# Reviewing an antibody Fv against a bacterial thioredoxin family protein

The starting design is an antibody Fv with no reliably predicted position on its target, a bacterial thioredoxin family protein. All structures and binding outcomes here are computed predictions, not measurements.

Target sequence: MKIELLYFDGCPSYQALMPRLEALLAREGIEDEIELRQVETSEVAEDEGFLGSPTLRIDGEDVDPGAAARSDFGMKCRLYRSAEGAAGVPPEDWITEAVQRHKRKA

Starting design: VH: EVQLVQSGAEVKKPGSSVKVSCKASGYILNDYASSWVRQAPGQGLEWMGEIFPSNDYVYYAQKFQGRVTITADESTSTAYMELSSLRSEDTAVYYCARGPLDSNALYYWGQGTLVTVSS VL: NFMLTQPHSVSESPGKTVTISCTRSSGDIKFGGVQWYQQRPGSAPTTVIYRNSERFSGVPDRFSGSIDSSSNSASLTISGLKTEDEADYYCQSLDVIPGALVFGGGTKLTVL

Backbone model:
Amino acid sequence: MKIELLYFDGCPSYQALMPRLEALLAREGIEDEIELRQVETSEVAEDEGFLGSPTLRIDGEDVDPGAAARSDFGMKCRLYRSAEGAAGVPPEDWITEAVQRHKRKA
Amino acid sequence: EVQLVQSGAEVKKPGSSVKVSCKASGYILNDYASSWVRQAPGQGLEWMGEIFPSNDYVYYAQKFQGRVTITADESTSTAYMELSSLRSEDTAVYYCARGPLDSNALYYWGQGTLVTVSS
Amino acid sequence: NFMLTQPHSVSESPGKTVTISCTRSSGDIKFGGVQWYQQRPGSAPTTVIYRNSERFSGVPDRFSGSIDSSSNSASLTISGLKTEDEADYYCQSLDVIPGALVFGGGTKLTVL
């Protein structure tokens, strides 16, 4: 399982996400390491399809179920909107669902 | 106290554009999403899109994609909605609205701006 | 994309209880959440219920909200009806894909 956390230094929300993500992966029995990747330029953000910091991908798929419909790429903070409102990190439910989905494929 | 004050009513011809302003006070505009909602006479509420200025986040409802532009000016604490290629069915009251970050509710609404599109 | 379907109108007598339904056409309603708004003629909408069942500040406790995943619907219940409750009521939910707010068609409540 490939776990990528993409970030932009101007948006420190990924720091709060890391320990929660590590705990979630441990609960799911996932031993794969988190690949932490800095997005350093607007050109890289465009090339990577970076919707903002943090972006979390499981086997190349964004944990946000609405991400495929978006094209607002850039070096910026990311807004995650769920039933609970807006936040700077993905809801844990989205991460759990993405991990479970990709476990079945592996 | 939070207030949203919108620009005055407008009368427009078909094919033209309108730009409605929404001046925010009592909060920092860039810290919140600003939504635009319209209501045609005798009709229901229709969400048009939103902007979250600090994140450069803008989203447009599919129905308005290509015709609507939503912007914000932090220095004047003002959000804008521009609708182009106006038709008679665009006659409506246009609202700006803001909600908290901990729900999807629109807690604070502007007074509304009537846009009338007529020949 | 989905629709939120509400009855066009409901009516009930003062002191009685009314329930306004809001049915989501696709996707699980609990993942989008539900808000309810009241709109009196000539005024902007005001929030009544958010997060499915939480009352907005100043809303009387005779207003309540709920969701039912089995019927994919939400309900606004108003007990002890007063003539001042006569208004249009809208439900609203999040379309998580693509991240849009969706309003129901609205319900005119008449208190007779």

Binder residues are labeled heavy or light, and numbering runs sequentially along each chain without an antibody scheme.

## Light V96S

The thing to know about light V96S is that it is predicted to weaken the interaction relative to the starting design. A hydrophobic side chain in CDR-L3 becomes small and polar, but neither version docks convincingly, so contacts cannot explain the loss.

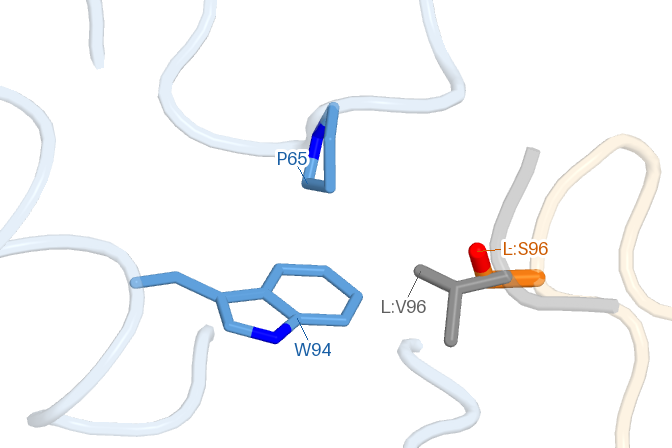
Light V96S is shown near target Pro65 and Trp94, with the old side chain gray, the new one orange and target residues blue. In every panel, a dashed line is a polar contact in that particular model; the description keeps to bonds found in a majority of the models.

## Heavy E50T

Modeled next is heavy E50T, and it appears to impair binding. CDR-H2 loses a negative charge and some reach. With placement uncertain before and after, no lost partner can be named, and the starting design stays.

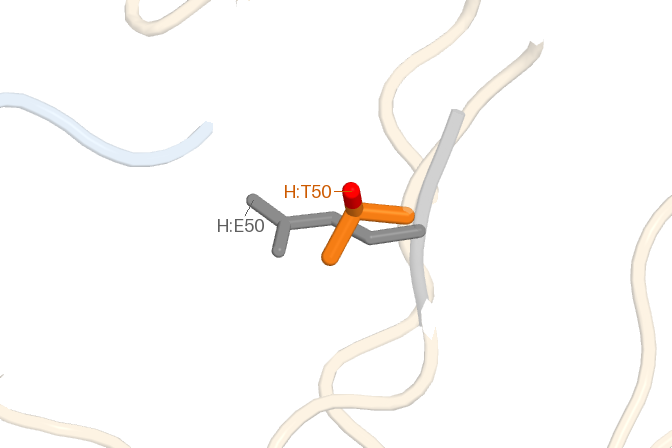
Heavy E50T is shown with the old binder laid onto the new pose and no target residue near enough to draw.

## Heavy F52L and D56E

Owing to heavy F52L and D56E, the predicted complex weakens. The pair removes an aromatic ring and lengthens an acidic side chain in CDR-H2. The Fv still has no settled position, and neither mutation can be blamed separately.

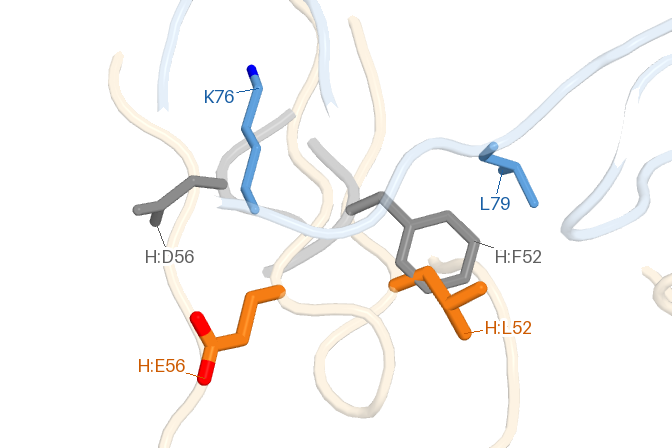
Heavy F52L and D56E are shown with target Lys76 and Leu79.

## Heavy N55T and Y57W

The point about heavy N55T and Y57W is that they leave the predicted interaction about the same. In CDR-H2, an amide becomes a branched alcohol and a large aromatic grows larger. Docking remains uncertain, and neither mutation is kept.

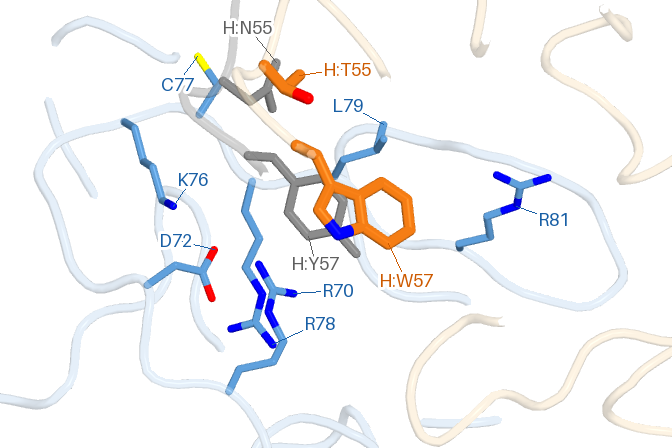
Heavy N55T and Y57W are shown among target residues including Arg70, Lys76, Cys77 and Leu79.

## Heavy Y57T

What is modeled in this trial is heavy Y57T, and it appears to enhance binding greatly. The Fv now takes a definite position, with heavy Thr57 only grazing target Arg70, Asp72, Lys76 and Leu79.

Since threonine makes so little contact, the gain probably comes from removing bulk that keeps CDR-H2 from seating. That reading also fits the unsettled tryptophan variant. This becomes the best design so far.

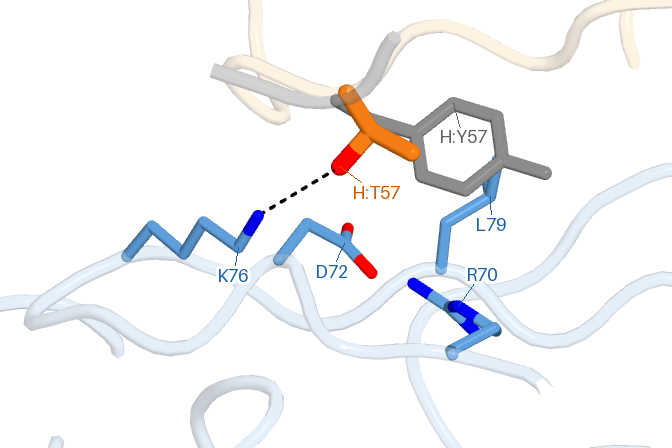
Heavy Y57T is shown with target Arg70, Asp72, Lys76 and Leu79.

## Light F31D and P98L

With light F31D and P98L, the modeled complex strengthens. In CDR-L1, light Phe31 only brushes target Ser82 and Ala83, whereas Asp31 forms a backbone-to-backbone hydrogen bond with Ala83. Light position 98 has no lasting target contact as either proline or leucine.

Dropping the ring may let the backbones approach, and replacing proline may relax CDR-L3, but the trial cannot separate these effects. Both mutations are carried forward alongside heavy Y57T.

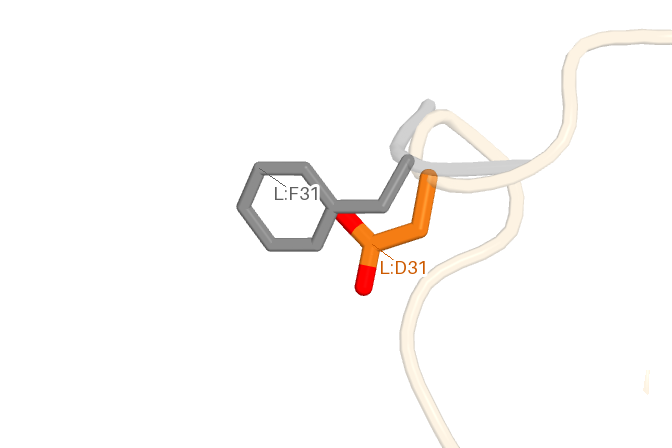
Light F31D is shown with no target residue near enough to draw.

## Heavy Y59A and light L94I

The thing to know about heavy Y59A with light L94I is that the pair sharply weakens the predicted interaction. Beforehand, heavy Tyr59 rests against target Leu79 and Arg81, and light Leu94 against target Arg81 and Ser82. Afterward, the Fv cannot be placed reliably.

Alanine removes a broad ring, and isoleucine moves a branch closer to the backbone. Either or both could disturb the packing around target Arg81, and neither is kept.

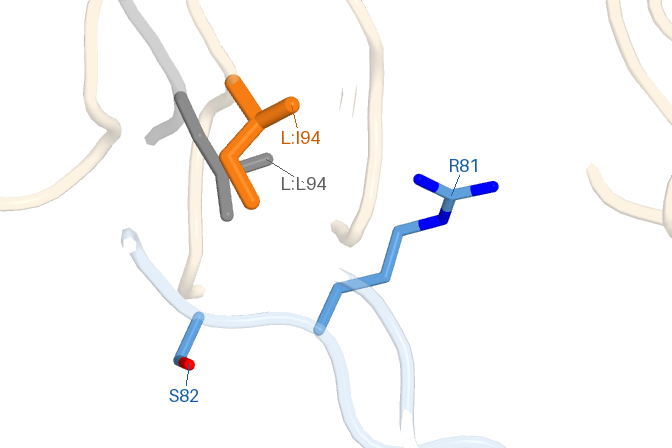
Light L94I is shown with target Arg81 and Ser82.

## Light G32A and L101W

Modeled here are light G32A and L101W, which together appear to impair binding. Before and after, light position 32 skims target Ala83 and light position 101 skims target Arg81. Light Asp31 loses its backbone hydrogen bond with target Ala83, while heavy Asn104 gains one to that residue's backbone.

The added bulk may shift the loops without improving packing, though the contacts do not establish a cause. Both mutations are set aside.

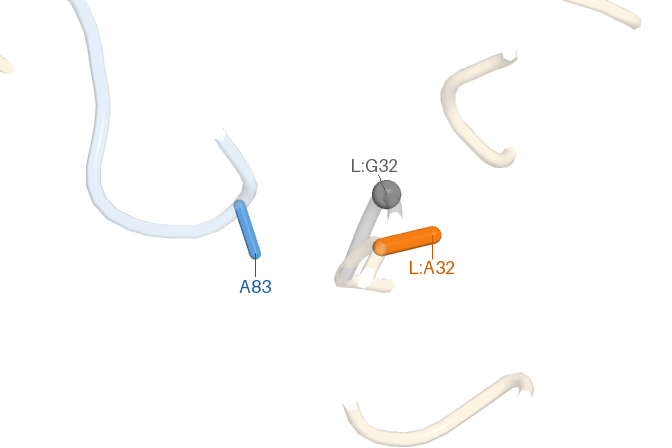
Light G32A is shown with target Ala83.

## Heavy D102G

After heavy D102G, the predicted complex holds about as well as before. This CDR-H3 position has only marginal contact with target Glu84 and Gly85 either way. Backbone hydrogen bonds disappear between heavy Leu101 and target Ala86, and between light Asp31 and target Ala83.

Removing a negative charge near a glutamate might offset those losses, or the bonds may contribute little. The aspartate stays.

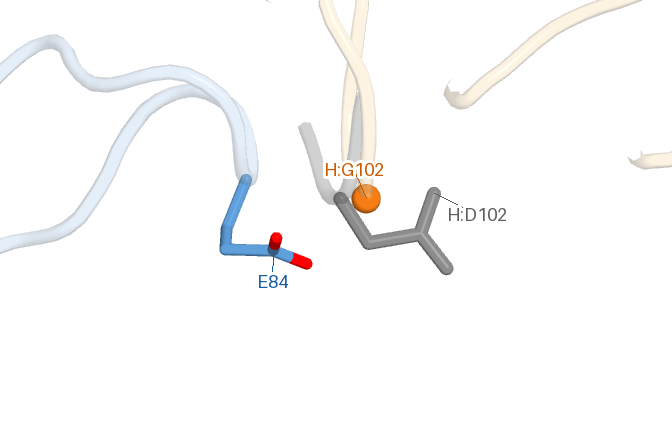
Heavy D102G is shown with target Glu84.

## Light G99N

The point about light G99N is that it strengthens the predicted interaction. Light Gly99 bonds to target Arg81 through its backbone. Asn99 instead hydrogen-bonds to the backbone of target Gly66 and lies against target Arg70.

Elsewhere, light Val96 gains a backbone-to-backbone hydrogen bond with target Gly66, heavy Tyr59 gains packing against target Arg70, and heavy Asn104 bonds to target Arg81. An amide suits exposed loop backbone and plausibly anchors CDR-L3 to this further stretch of the target. The mutation joins the best design so far.

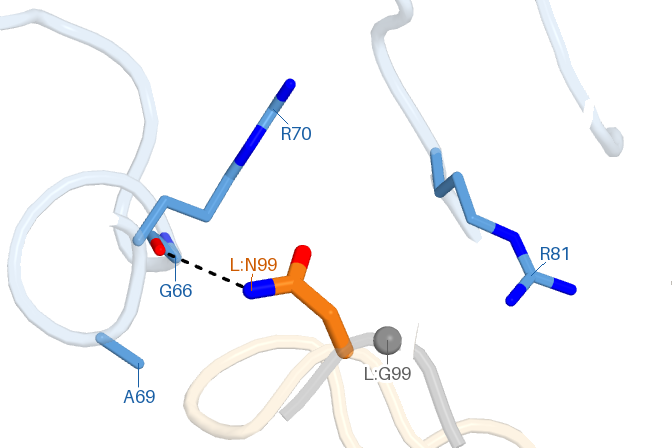
Light G99N is shown with target Gly66, Ala69, Arg70 and Arg81.

## Heavy F52L

This trial models heavy F52L alone, and it appears to impair binding. Heavy Phe52 lies against target Leu79 and Arg81, while leucine reaches only Leu79. Heavy Tyr59 also loses its packing against those target residues, and the backbone of heavy Asp56 loses its hydrogen bond to target Lys76.

The flat ring probably helps seat the whole of CDR-H2 in a way that leucine cannot. Phenylalanine stays.

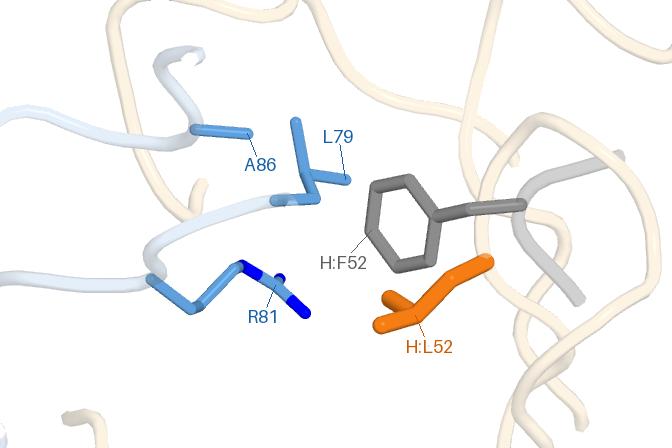
Heavy F52L is shown with target Leu79, Arg81 and Ala86.

## Heavy N55V

Owing to heavy N55V, the computed complex weakens. Heavy Asn55 hydrogen-bonds to the backbone of target Cys77 and touches target Leu79. Valine contacts both, but its side chain cannot form that bond.

Heavy Asp56 and Asn104 lose their hydrogen bonds to target Lys76 and Arg81 respectively, and heavy Tyr59 loses packing against target Arg70. Light Asn99 gains bonding and packing with target Arg81, apparently too little to compensate. The amide at heavy position 55 likely pins its loop in place, and it is retained.

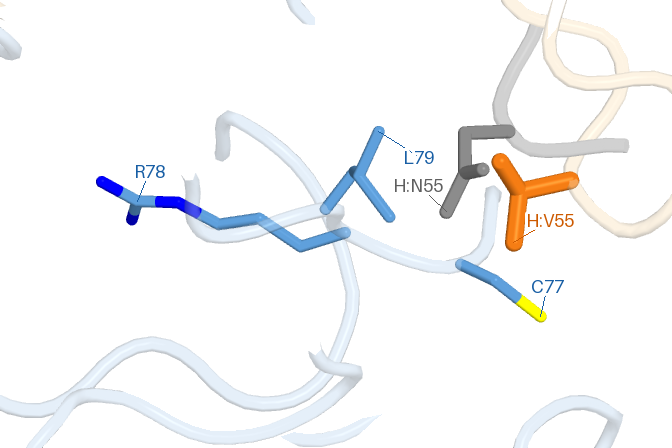
Heavy N55V is shown with target Cys77, Arg78 and Leu79.

## Heavy F52Y

The thing to know about heavy F52Y is that it leaves the predicted interaction essentially alone. Tyrosine keeps contact with target Leu79 and trades Arg81 for Ala86, while light Val96 gains packing against target Pro65.

Leucine and tyrosine both give up target Arg81, yet only leucine fares worse, which suggests that the ring matters more than that particular contact. Phenylalanine is kept.

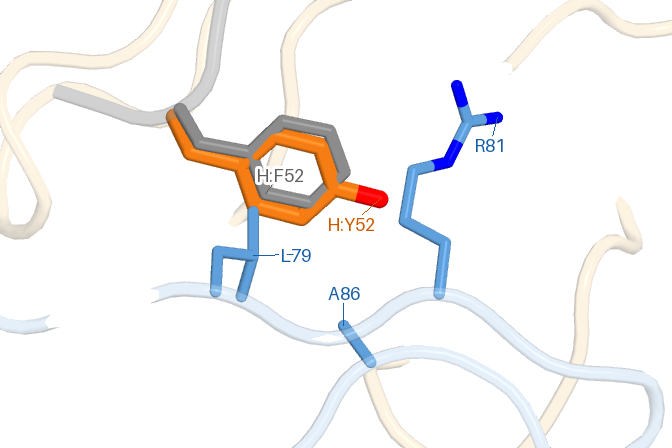
Heavy F52Y is shown with target Leu79, Arg81 and Ala86.

## Heavy N55Y and T57I

Modeled together, heavy N55Y and T57I appear to impair binding severely. Heavy Tyr55 spreads across target Cys77, Arg78 and Leu79 but lacks the hydrogen bond to Cys77. Heavy Ile57 presses against target Leu79, which threonine only grazes. Heavy Phe52 and light Asn99 add packing against target Ala86 and Arg81 respectively.

However, heavy Asp56 loses its backbone bond to target Lys76, and heavy Tyr59 loses packing against target Arg70 and Leu79. The larger side chains may push CDR-H2 out of position, though their shares of the loss are unknown. Neither is kept.

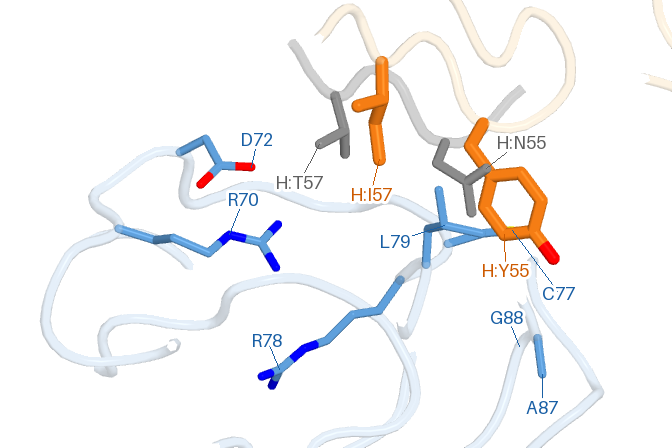
Heavy N55Y and T57I are shown among target residues including Arg70, Cys77, Arg78 and Leu79.

## Light L101F

With light L101F, the modeled complex stays about as strong as before. Both side chains only just reach target Arg81, which loses a hydrogen bond from heavy Asn104 and gains one from the backbone of light Asn99. The exchange may be roughly even, and leucine stays.

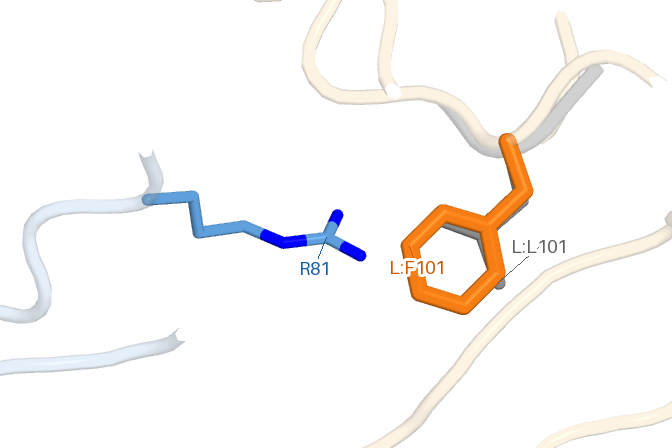
Light L101F is shown with target Arg81.

## Heavy L101H

The point about heavy L101H is that predicted binding hardly changes. Histidine keeps leucine's backbone-to-backbone hydrogen bond with target Ala86, although heavy Tyr59 loses packing against target Arg81. A contact made through the main chain plausibly explains the tolerance. The mutation is not carried forward.

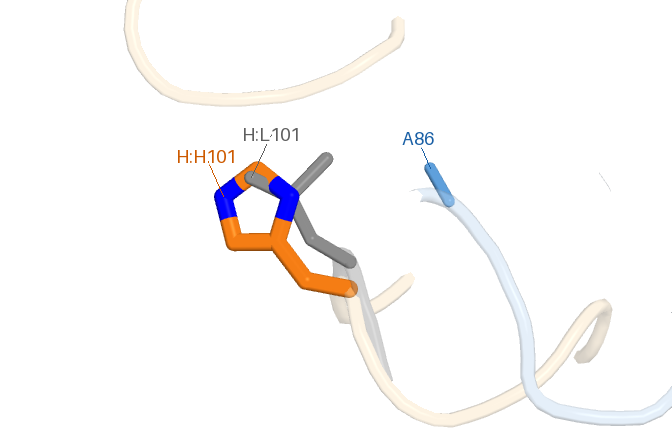
Heavy L101H is shown with target Ala86.

## Heavy Y57T with light F31D, P98L and G99N

The best design overall carries these four mutations. It has a confidently modeled interface and is predicted to bind far better than the start.

Final design: VH: EVQLVQSGAEVKKPGSSVKVSCKASGYILNDYASSWVRQAPGQGLEWMGEIFPSNDTVYYAQKFQGRVTITADESTSTAYMELSSLRSEDTAVYYCARGPLDSNALYYWGQGTLVTVSS VL: NFMLTQPHSVSESPGKTVTISCTRSSGDIKDGGVQWYQQRPGSAPTTVIYRNSERFSGVPDRFSGSIDSSSNSASLTISGLKTEDEADYYCQSLDVILNALVFGGGTKLTVL

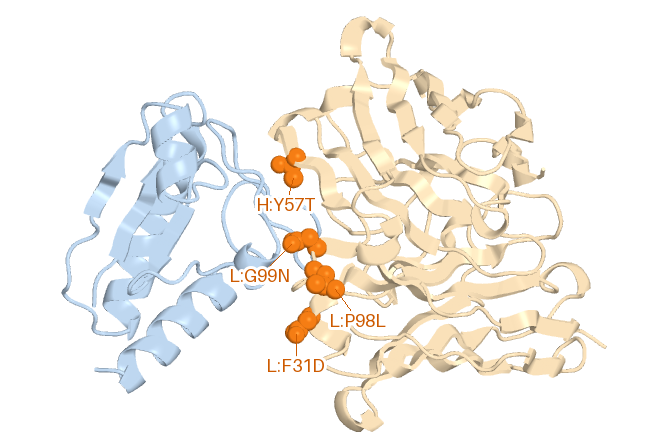
The whole final complex is shown with the target pale blue, the binder pale orange and side chains that differ from the start as orange spheres.

## What this target wants from a binder

The predictions favor an interface centered on the target loop bearing Leu79 and Arg81. Heavy Glu50 supplies a salt bridge to Arg81 and heavy Asn104 a hydrogen bond, while aromatic rings at heavy positions 52 and 59 and leucine at light position 94 pack around it. Phenylalanine or tyrosine serves at heavy position 52, and heavy Tyr59 also engages target Arg70.

Around that center, the models favor hydrogen bonds to the target's backbone, with asparagine at heavy position 55 for Cys77 and at light position 99 for Gly66. Light Ile97 adds hydrophobic contact with target Pro65. Main-chain bonds from light Asp31, light Val96, heavy Leu101 and heavy Asp56 extend the interface, and the last of these, to target Lys76, repeatedly disappears in variants predicted to bind less well.

The predictions also favor a small residue such as threonine at heavy position 57. They argue against removing the acid at heavy position 50, the ring at heavy position 52 or the amide at heavy position 55. On the evidence of paired mutations, they also disfavor adding bulk at heavy positions 55 and 57, combining light G32A with L101W, and combining heavy Y59A with light L94I.